# Mutating a nanobody against a DinB-like protein

The target is a DinB-like domain-containing protein from Cytophagales, possibly a single domain of the full protein.

Target sequence: MDIQTDLISPLMHYHYSLDRYSDEQFAAKPSEEAWSLGQMYEHLYVATTFFFMANVKRCLEKRKGQEGGEMNDSGRKVLQYNSFPPIKLKVPEALQGPEPVARSRAEYRPLWEVMVRQVEVLAQEVGTDPGLYKTPNPTFGWLNAEEWLRVCGMHTRHHLRQQQEREAWLGL

Starting nanobody: EVQLVESGGGLVQAGESLRLSCAASGSLSDFLLVGWYRQPPGKQREGVAAIDDDDITEYAESVKGRFAISKANAKNTVYLQMNSLRPEDTAVYYCKVEREDAGYWGQGTQVTVSS

The target site combines helical residues, including Tyr45, Val46, Phe50, Phe51 and Arg58, with loops carrying Arg63 and Lys64, Glu99 to Arg103, and Pro138 and Thr139. Numbering is sequential along each chain, not by an antibody scheme. All structures and binding outcomes here are predictions, with no experiment behind them.

Every mutation is in the binder. Each round starts from the working design, the best so far, and is compared with it.

## Round 1: D53S, I56L

Problem. In CDR2, binder Asp53 forms a salt bridge and a backbone hydrogen bond with target Lys64, while binder Ile56 has no steady contact. Could D53S with I56L boost predicted binding?

Solution. No, the pair is predicted to reduce binding. Ser53 keeps the backbone bond and trades the salt bridge for a hydrogen bond to target Arg58. Leu56 finds no lasting partner. Either mutation could be responsible, and the starting design stays.

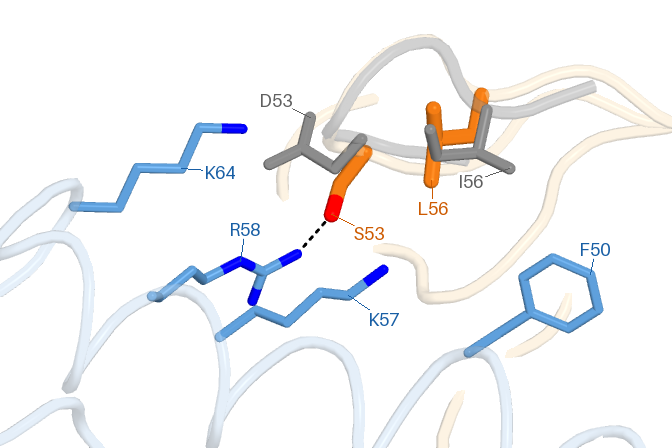
D53S and I56L near target Phe50, Arg58 and Lys64, with old side chains in gray, new ones in orange and target residues in blue. Throughout, dashed lines are the polar contacts of just the one model drawn; the discussion ignores those that don't recur across predictions.

## Round 2: E100T, D101A

Problem. In CDR3, binder Glu100 rests on target Phe51 and hydrogen-bonds to target Thr139. Binder Asp101 only grazes the target. Predict the effect of E100T with D101A on complex formation.

Solution. Complex formation is predicted to be strongly disfavoured. Thr100 still meets Phe51 but lacks the Thr139 bond, and Ala101 makes no steady contact. The shorter side chains may give up contact without replacing it.

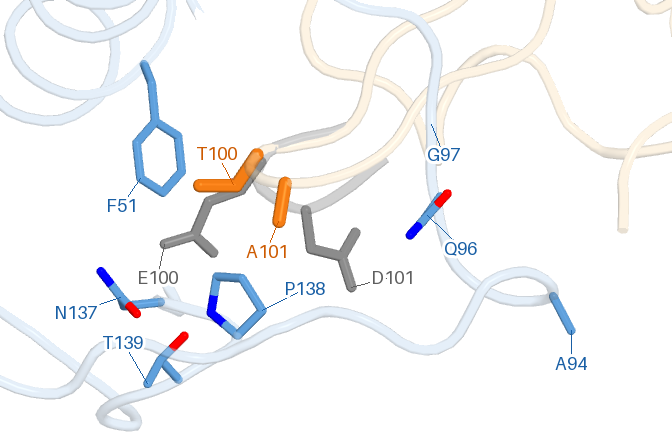
E100T and D101A near target Phe51, Gly97 and Thr139.

## Round 3: D53N, E100P

Problem. Binder Asp53 pairs with target Lys64, and binder Glu100 contacts target Phe51 and Thr139. Do D53N and E100P leave binding intact?

Solution. Yes, and they are predicted to improve it, so both enter the working design. Asn53 keeps only the backbone bond to Lys64, and Pro100 only the Phe51 contact. Elsewhere, binder Leu32 gains target Phe50, and binder Lys96 forms a salt bridge with target Glu99. Proline may stiffen CDR3 against the aromatic ring, though neither mutation is tested alone.

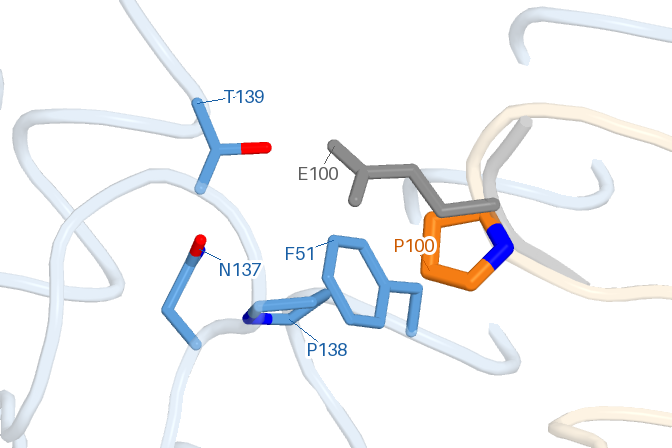
E100P near target Phe51, Pro138 and Thr139.

## Round 4: N53Y, K96Y, D101Y

Problem. Binder Asn53 has its backbone bond to target Lys64, binder Lys96 pairs with target Glu99, and binder Asp101 brushes target Pro92 and Glu93. How should the N53Y, K96Y, D101Y variant rank against the working design?

Solution. Far below it in predicted binding. The nanobody adopts a different pose, with Tyr53 against target Tyr81, Phe84, Pro85 and Pro86, Tyr101 at target Thr5 and Asp6, and Tyr96 unengaged. Added bulk and the lost salt bridge may undermine the original fit.

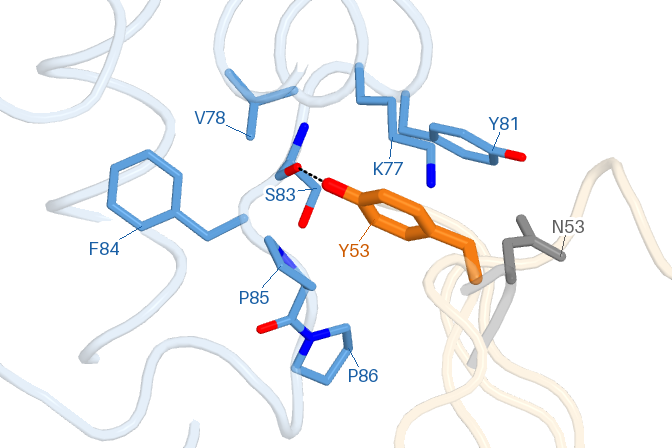
N53Y near target Tyr81, Phe84 and Pro86, with the old binder laid onto the new pose.

## Round 5: L33D, P100V

Problem. Binder Leu33, in CDR1, lies against target Phe50, and binder Pro100 against target Phe51. Give a verdict on L33D with P100V: tighter, looser or the same?

Solution. Much looser, by prediction, and no reliable pose emerges. A carboxylate is probably costly beside a hydrophobic ring, while valine lacks proline's backbone constraint. Either could contribute.

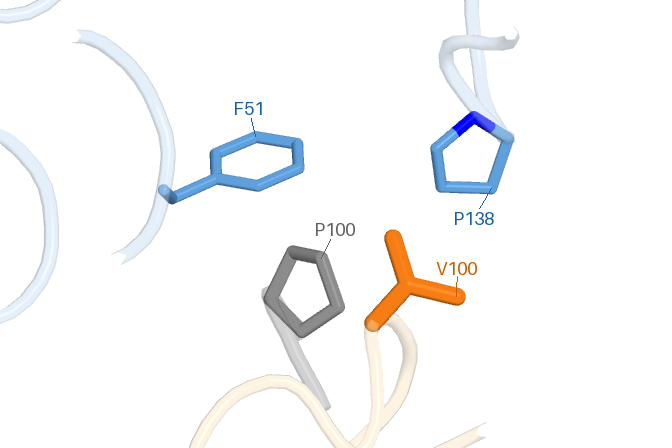
P100V near target Phe51 and Pro138, with the variant laid onto the earlier design's pose.

## Round 6: N53R, Y104N

Problem. Binder Asn53 makes a backbone bond with target Lys64. Binder Tyr104, in CDR3, has no steady contact. Is N53R with Y104N an upgrade or a downgrade?

Solution. A large predicted downgrade, with no dependable placement on the target. Arginine may be repelled by target Arg58 and Lys64, although losing Tyr104 could also unsettle CDR3.

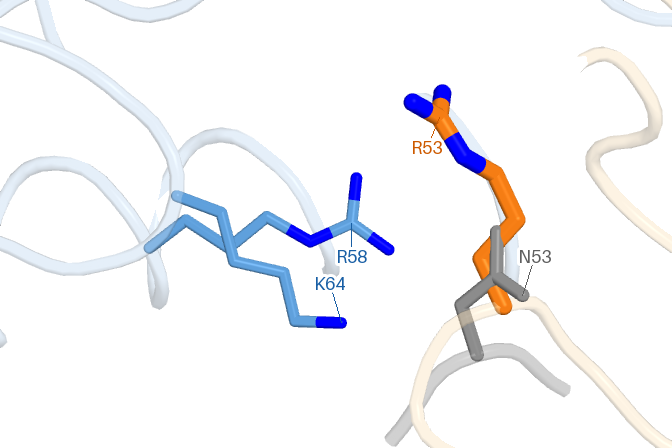
N53R near target Arg58 and Lys64.

## Round 7: L32I

Problem. In the working design, binder Leu32 of CDR1 sits against target Phe50. Could L32I boost predicted binding?

Solution. Yes, it is predicted to boost binding, and L32I is carried forward. Ile32 contacts both target Phe50 and Phe51. Isoleucine is as large as leucine but branches nearer the backbone, a shape that appears to suit the adjacent rings.

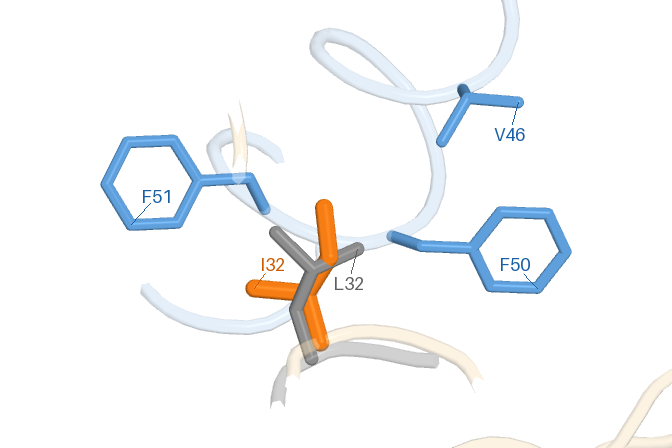
L32I near target Val46, Phe50 and Phe51.

## Round 8: D52G, D54F, E58T

Problem. In CDR2, binder Asp52 touches target Phe50, and binder Asp54 forms salt bridges with target Arg58, Arg63 and Lys64. Binder Glu58 contacts target Tyr45 and Phe50, hydrogen-bonding to the tyrosine, and pairs with target Arg103. Predict the effect of D52G, D54F and E58T on complex formation.

Solution. It is predicted to be strongly disfavoured, and the pose becomes uncertain. Removing the acids that face the target's basic residues is a plausible cause, but the mutations cannot be separated.

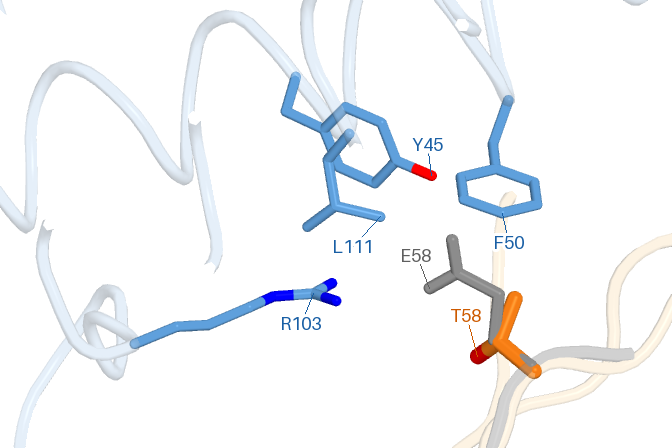
E58T near target Tyr45, Phe50 and Arg103, with the variant laid onto the earlier design's pose.

## Round 9: P100G

Problem. Binder Pro100 leans on target Phe51. Does P100G leave binding intact?

Solution. No, predicted binding is severely impaired. Gly100 holds no contact and the pose shifts. Glycine removes the packing surface and frees the backbone, and both probably matter.

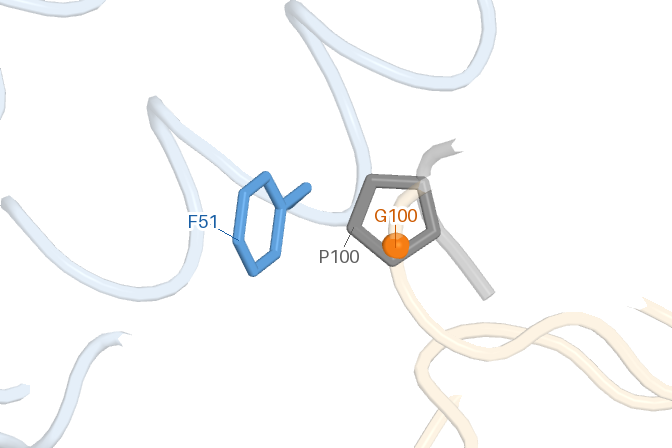
P100G beside target Phe51.

## Round 10: D101L

Problem. Binder Asp101 now makes only a glancing contact with target His43. How should the D101L variant rank against the working design?

Solution. Far below it in predicted binding. Leu101 merely grazes target Val91, and binder Ile32 loses target Phe50. The contacts at 101 do not explain so large a drop.

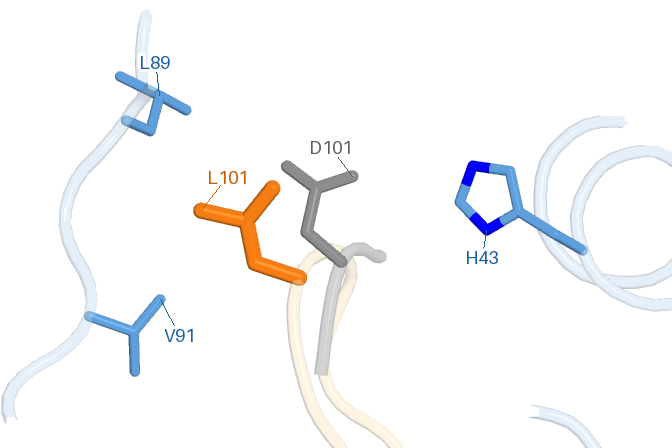
D101L near target His43, Leu89 and Val91.

## Round 11: L33F, N53D, D101S

Problem. Binder Leu33 contacts target Val46 and Phe50, binder Asn53 has its backbone bond to target Lys64, and binder Asp101 skims target His43. Give a verdict on L33F, N53D and D101S: tighter, looser or the same?

Solution. Much looser, as modelled, with a shifted pose. Phe33 keeps Val46 but loses Phe50, and Ser101 just brushes target Ala94. Asp53 restores the Lys64 salt bridge and binder Pro100 gains target Pro138, without making up the loss. Phenylalanine may be too bulky at 33.

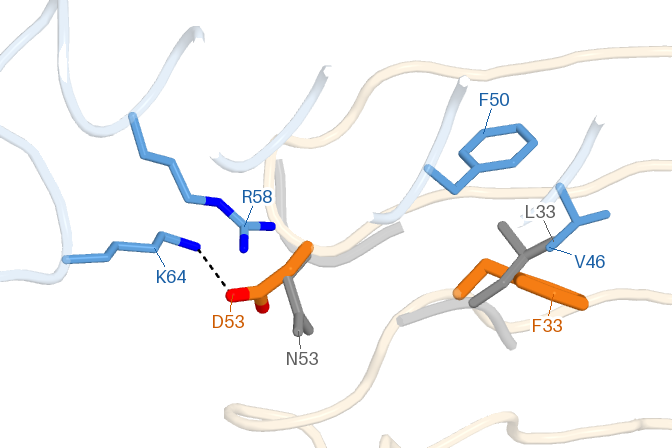
N53D and L33F near target Val46, Phe50, Arg58 and Lys64.

## Round 12: L33I, D101N

Problem. Binder Leu33 spans target Val46 and Phe50, while binder Asp101 scarcely reaches target His43. Is L33I with D101N an upgrade or a downgrade?

Solution. A predicted downgrade. Ile33 keeps Phe50 but loses Val46, Asn101 grazes target Gln96 and Thr139, and binder Pro100 gains target Pro138. Leucine's shape may bridge Val46 and Phe50 better, though D101N could share the blame.

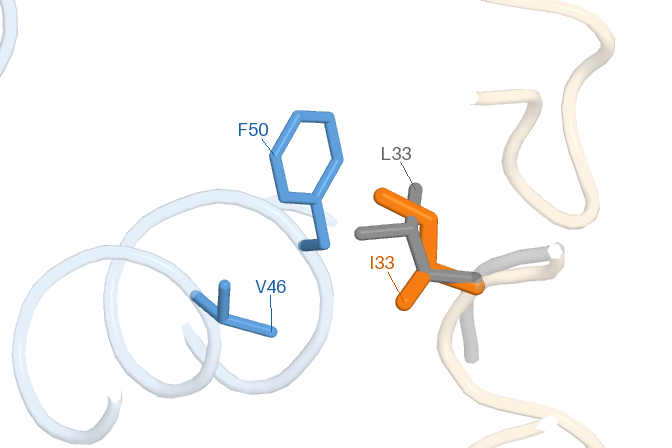
L33I near target Val46 and Phe50.

## Round 13: D54E, D101L, G103K

Problem. Binder Asp54 pairs with target Arg58, Arg63 and Lys64, and binder Asp101 brushes target His43. Binder Gly103, in CDR3, makes a backbone hydrogen bond with target Glu99. Could D54E, D101L and G103K boost predicted binding?

Solution. No, they are predicted to reduce it sharply, and no trustworthy pose is found. D101L alone already fares badly in this design, so little can be inferred about the longer acid at 54 or the lysine at 103.

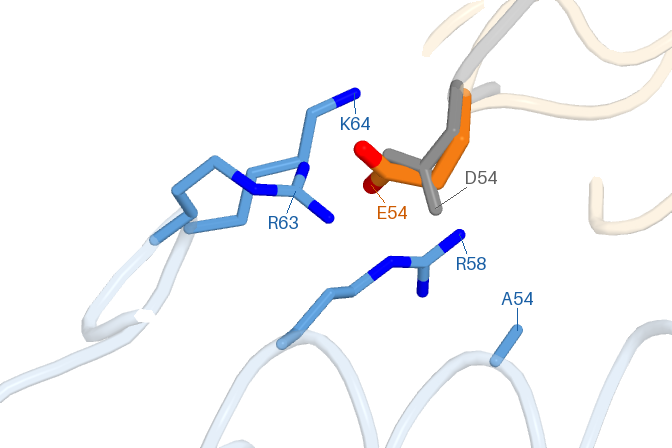
D54E near target Arg58, Arg63 and Lys64, with the variant laid onto the earlier design's pose.

## Round 14: G103L

Problem. Binder Gly103 bonds through the backbone to target Glu99. Predict the effect of G103L on complex formation.

Solution. It is predicted to be strongly disfavoured. Leu103 reaches target Leu95 and binder Pro100 gains target Pro138, but the Glu99 bond disappears and binder Ile32 loses target Phe50. Glycine probably permits a close backbone approach that a large side chain prevents.

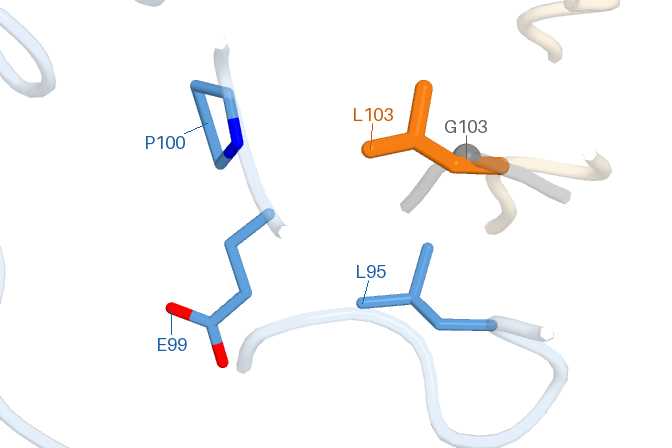
G103L near target Leu95, Glu99 and Pro100.

## Round 15: A102F

Problem. Binder Ala102, in CDR3, lightly touches target Pro92 and Glu99. Does A102F leave binding intact?

Solution. Yes, predicted binding is essentially untouched, and the working design stays. Phe102 settles against target Pro92 and Leu95, while binder Glu58 loses target Phe50. The gain and loss may cancel.

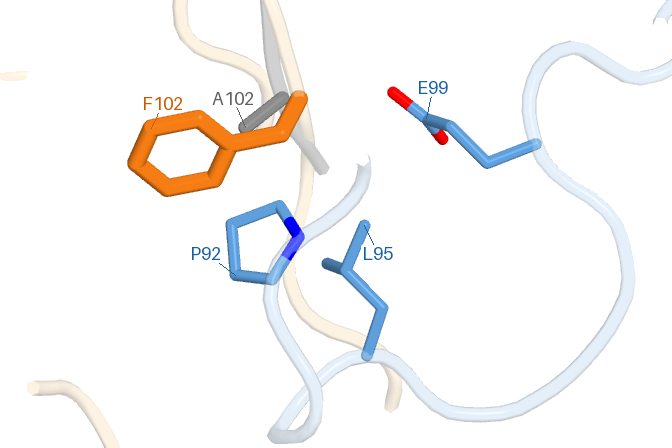
A102F near target Pro92, Leu95 and Glu99.

## Round 16: N53Y

Problem. Binder Asn53 holds its backbone bond to target Lys64. How should N53Y alone rank against the working design?

Solution. Far below it in predicted binding. Tyr53 keeps that bond and lies against target Arg58 and Lys64, but binder Ile32 loses target Phe50. The large ring may nudge the binder off its aromatic contact.

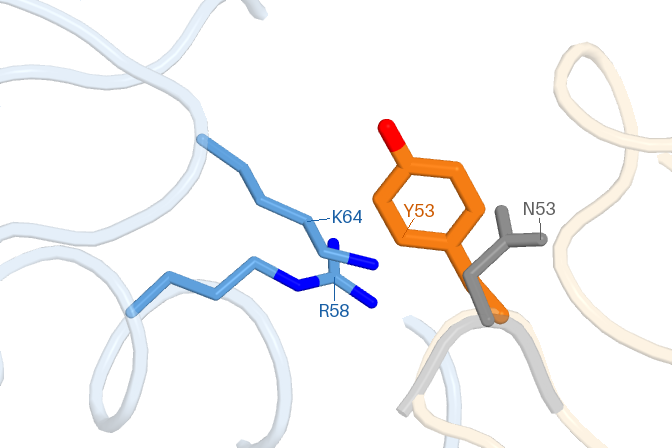
N53Y near target Arg58 and Lys64.

## Round 17: D52S, R99F, D101L

Problem. Binder Asp52 touches target Phe50, binder Arg99 in CDR3 has no steady contact, and binder Asp101 grazes target His43. Give a verdict on D52S, R99F and D101L: tighter, looser or the same?

Solution. Tighter, by prediction, and all three are kept. Ser52 stays on Phe50, Phe99 has no lasting contact, and Leu101 now packs against target Pro138, as does binder Pro100. Binder Ile56 gains Phe50, and binder Asn53 adds a hydrogen bond to target Lys64.

Since D101L alone is predicted to be harmful, its effect appears to depend on its companions. Serine removes a charge beside Phe50, and Phe99 may reshape CDR3, but neither is isolated.

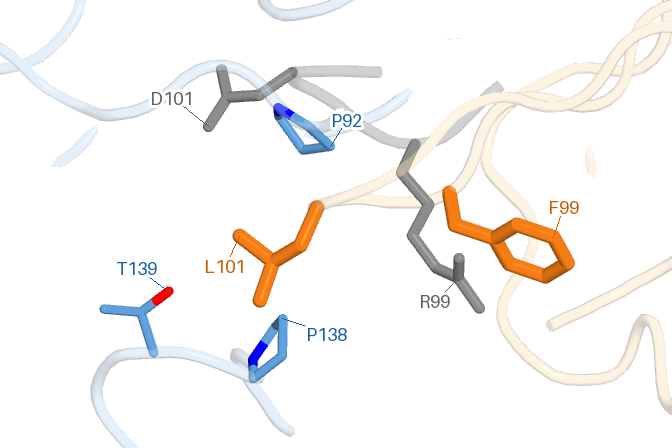
D101L and R99F near target Pro92, Pro138 and Thr139, with the old binder laid onto the new pose.

## The best design

The round 17 design is best overall, carrying L32I, D52S, D53N, R99F, E100P and D101L. Its predicted binding is far better than the starting nanobody's, and its interface is modelled with confidence.

Final sequence: EVQLVESGGGLVQAGESLRLSCAASGSLSDFILVGWYRQPPGKQREGVAAISNDDITEYAESVKGRFAISKANAKNTVYLQMNSLRPEDTAVYYCKVEFPLAGYWGQGTQVTVSS

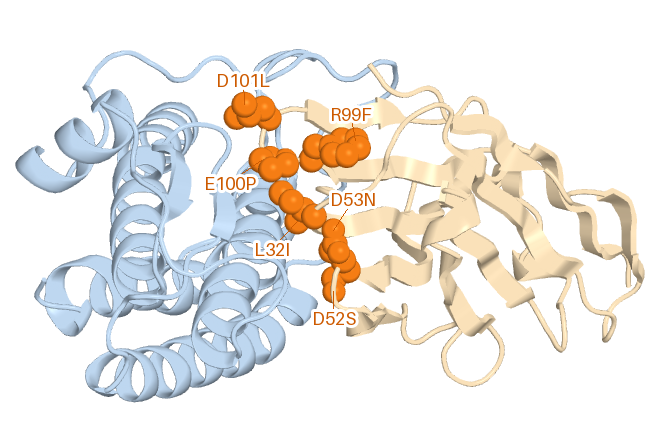
The final complex, with the target pale blue, the binder pale orange and side chains that differ from the start as orange spheres.

## What this target wants

The predictions favour well-fitted hydrophobic contacts around target Val46, Phe50 and Phe51, supplied by binder Ile32, Leu33, Ile56 and Pro100, with a small Ser52 alongside. Binder Leu101 extends this packing to target Pro138, but is favoured only as part of the combination with Ser52 and Phe99.

Around this core, they favour keeping binder Asp54 against target Arg58, Arg63 and Lys64, and binder Glu58 against target Tyr45 and Arg103, although neither acid is mutated alone. A compact, polar Asn53 suits target Lys64. Binder Lys96 hydrogen-bonds to the backbone of target Glu99, and framework Tyr37 and Trp105 cover target Val101.

The predictions argue against glycine at binder position 100, bulk at 53 or 103 and, less directly, replacing Leu33. Above all, they disfavour new contacts that come at the cost of binder Ile32's hold on target Phe50.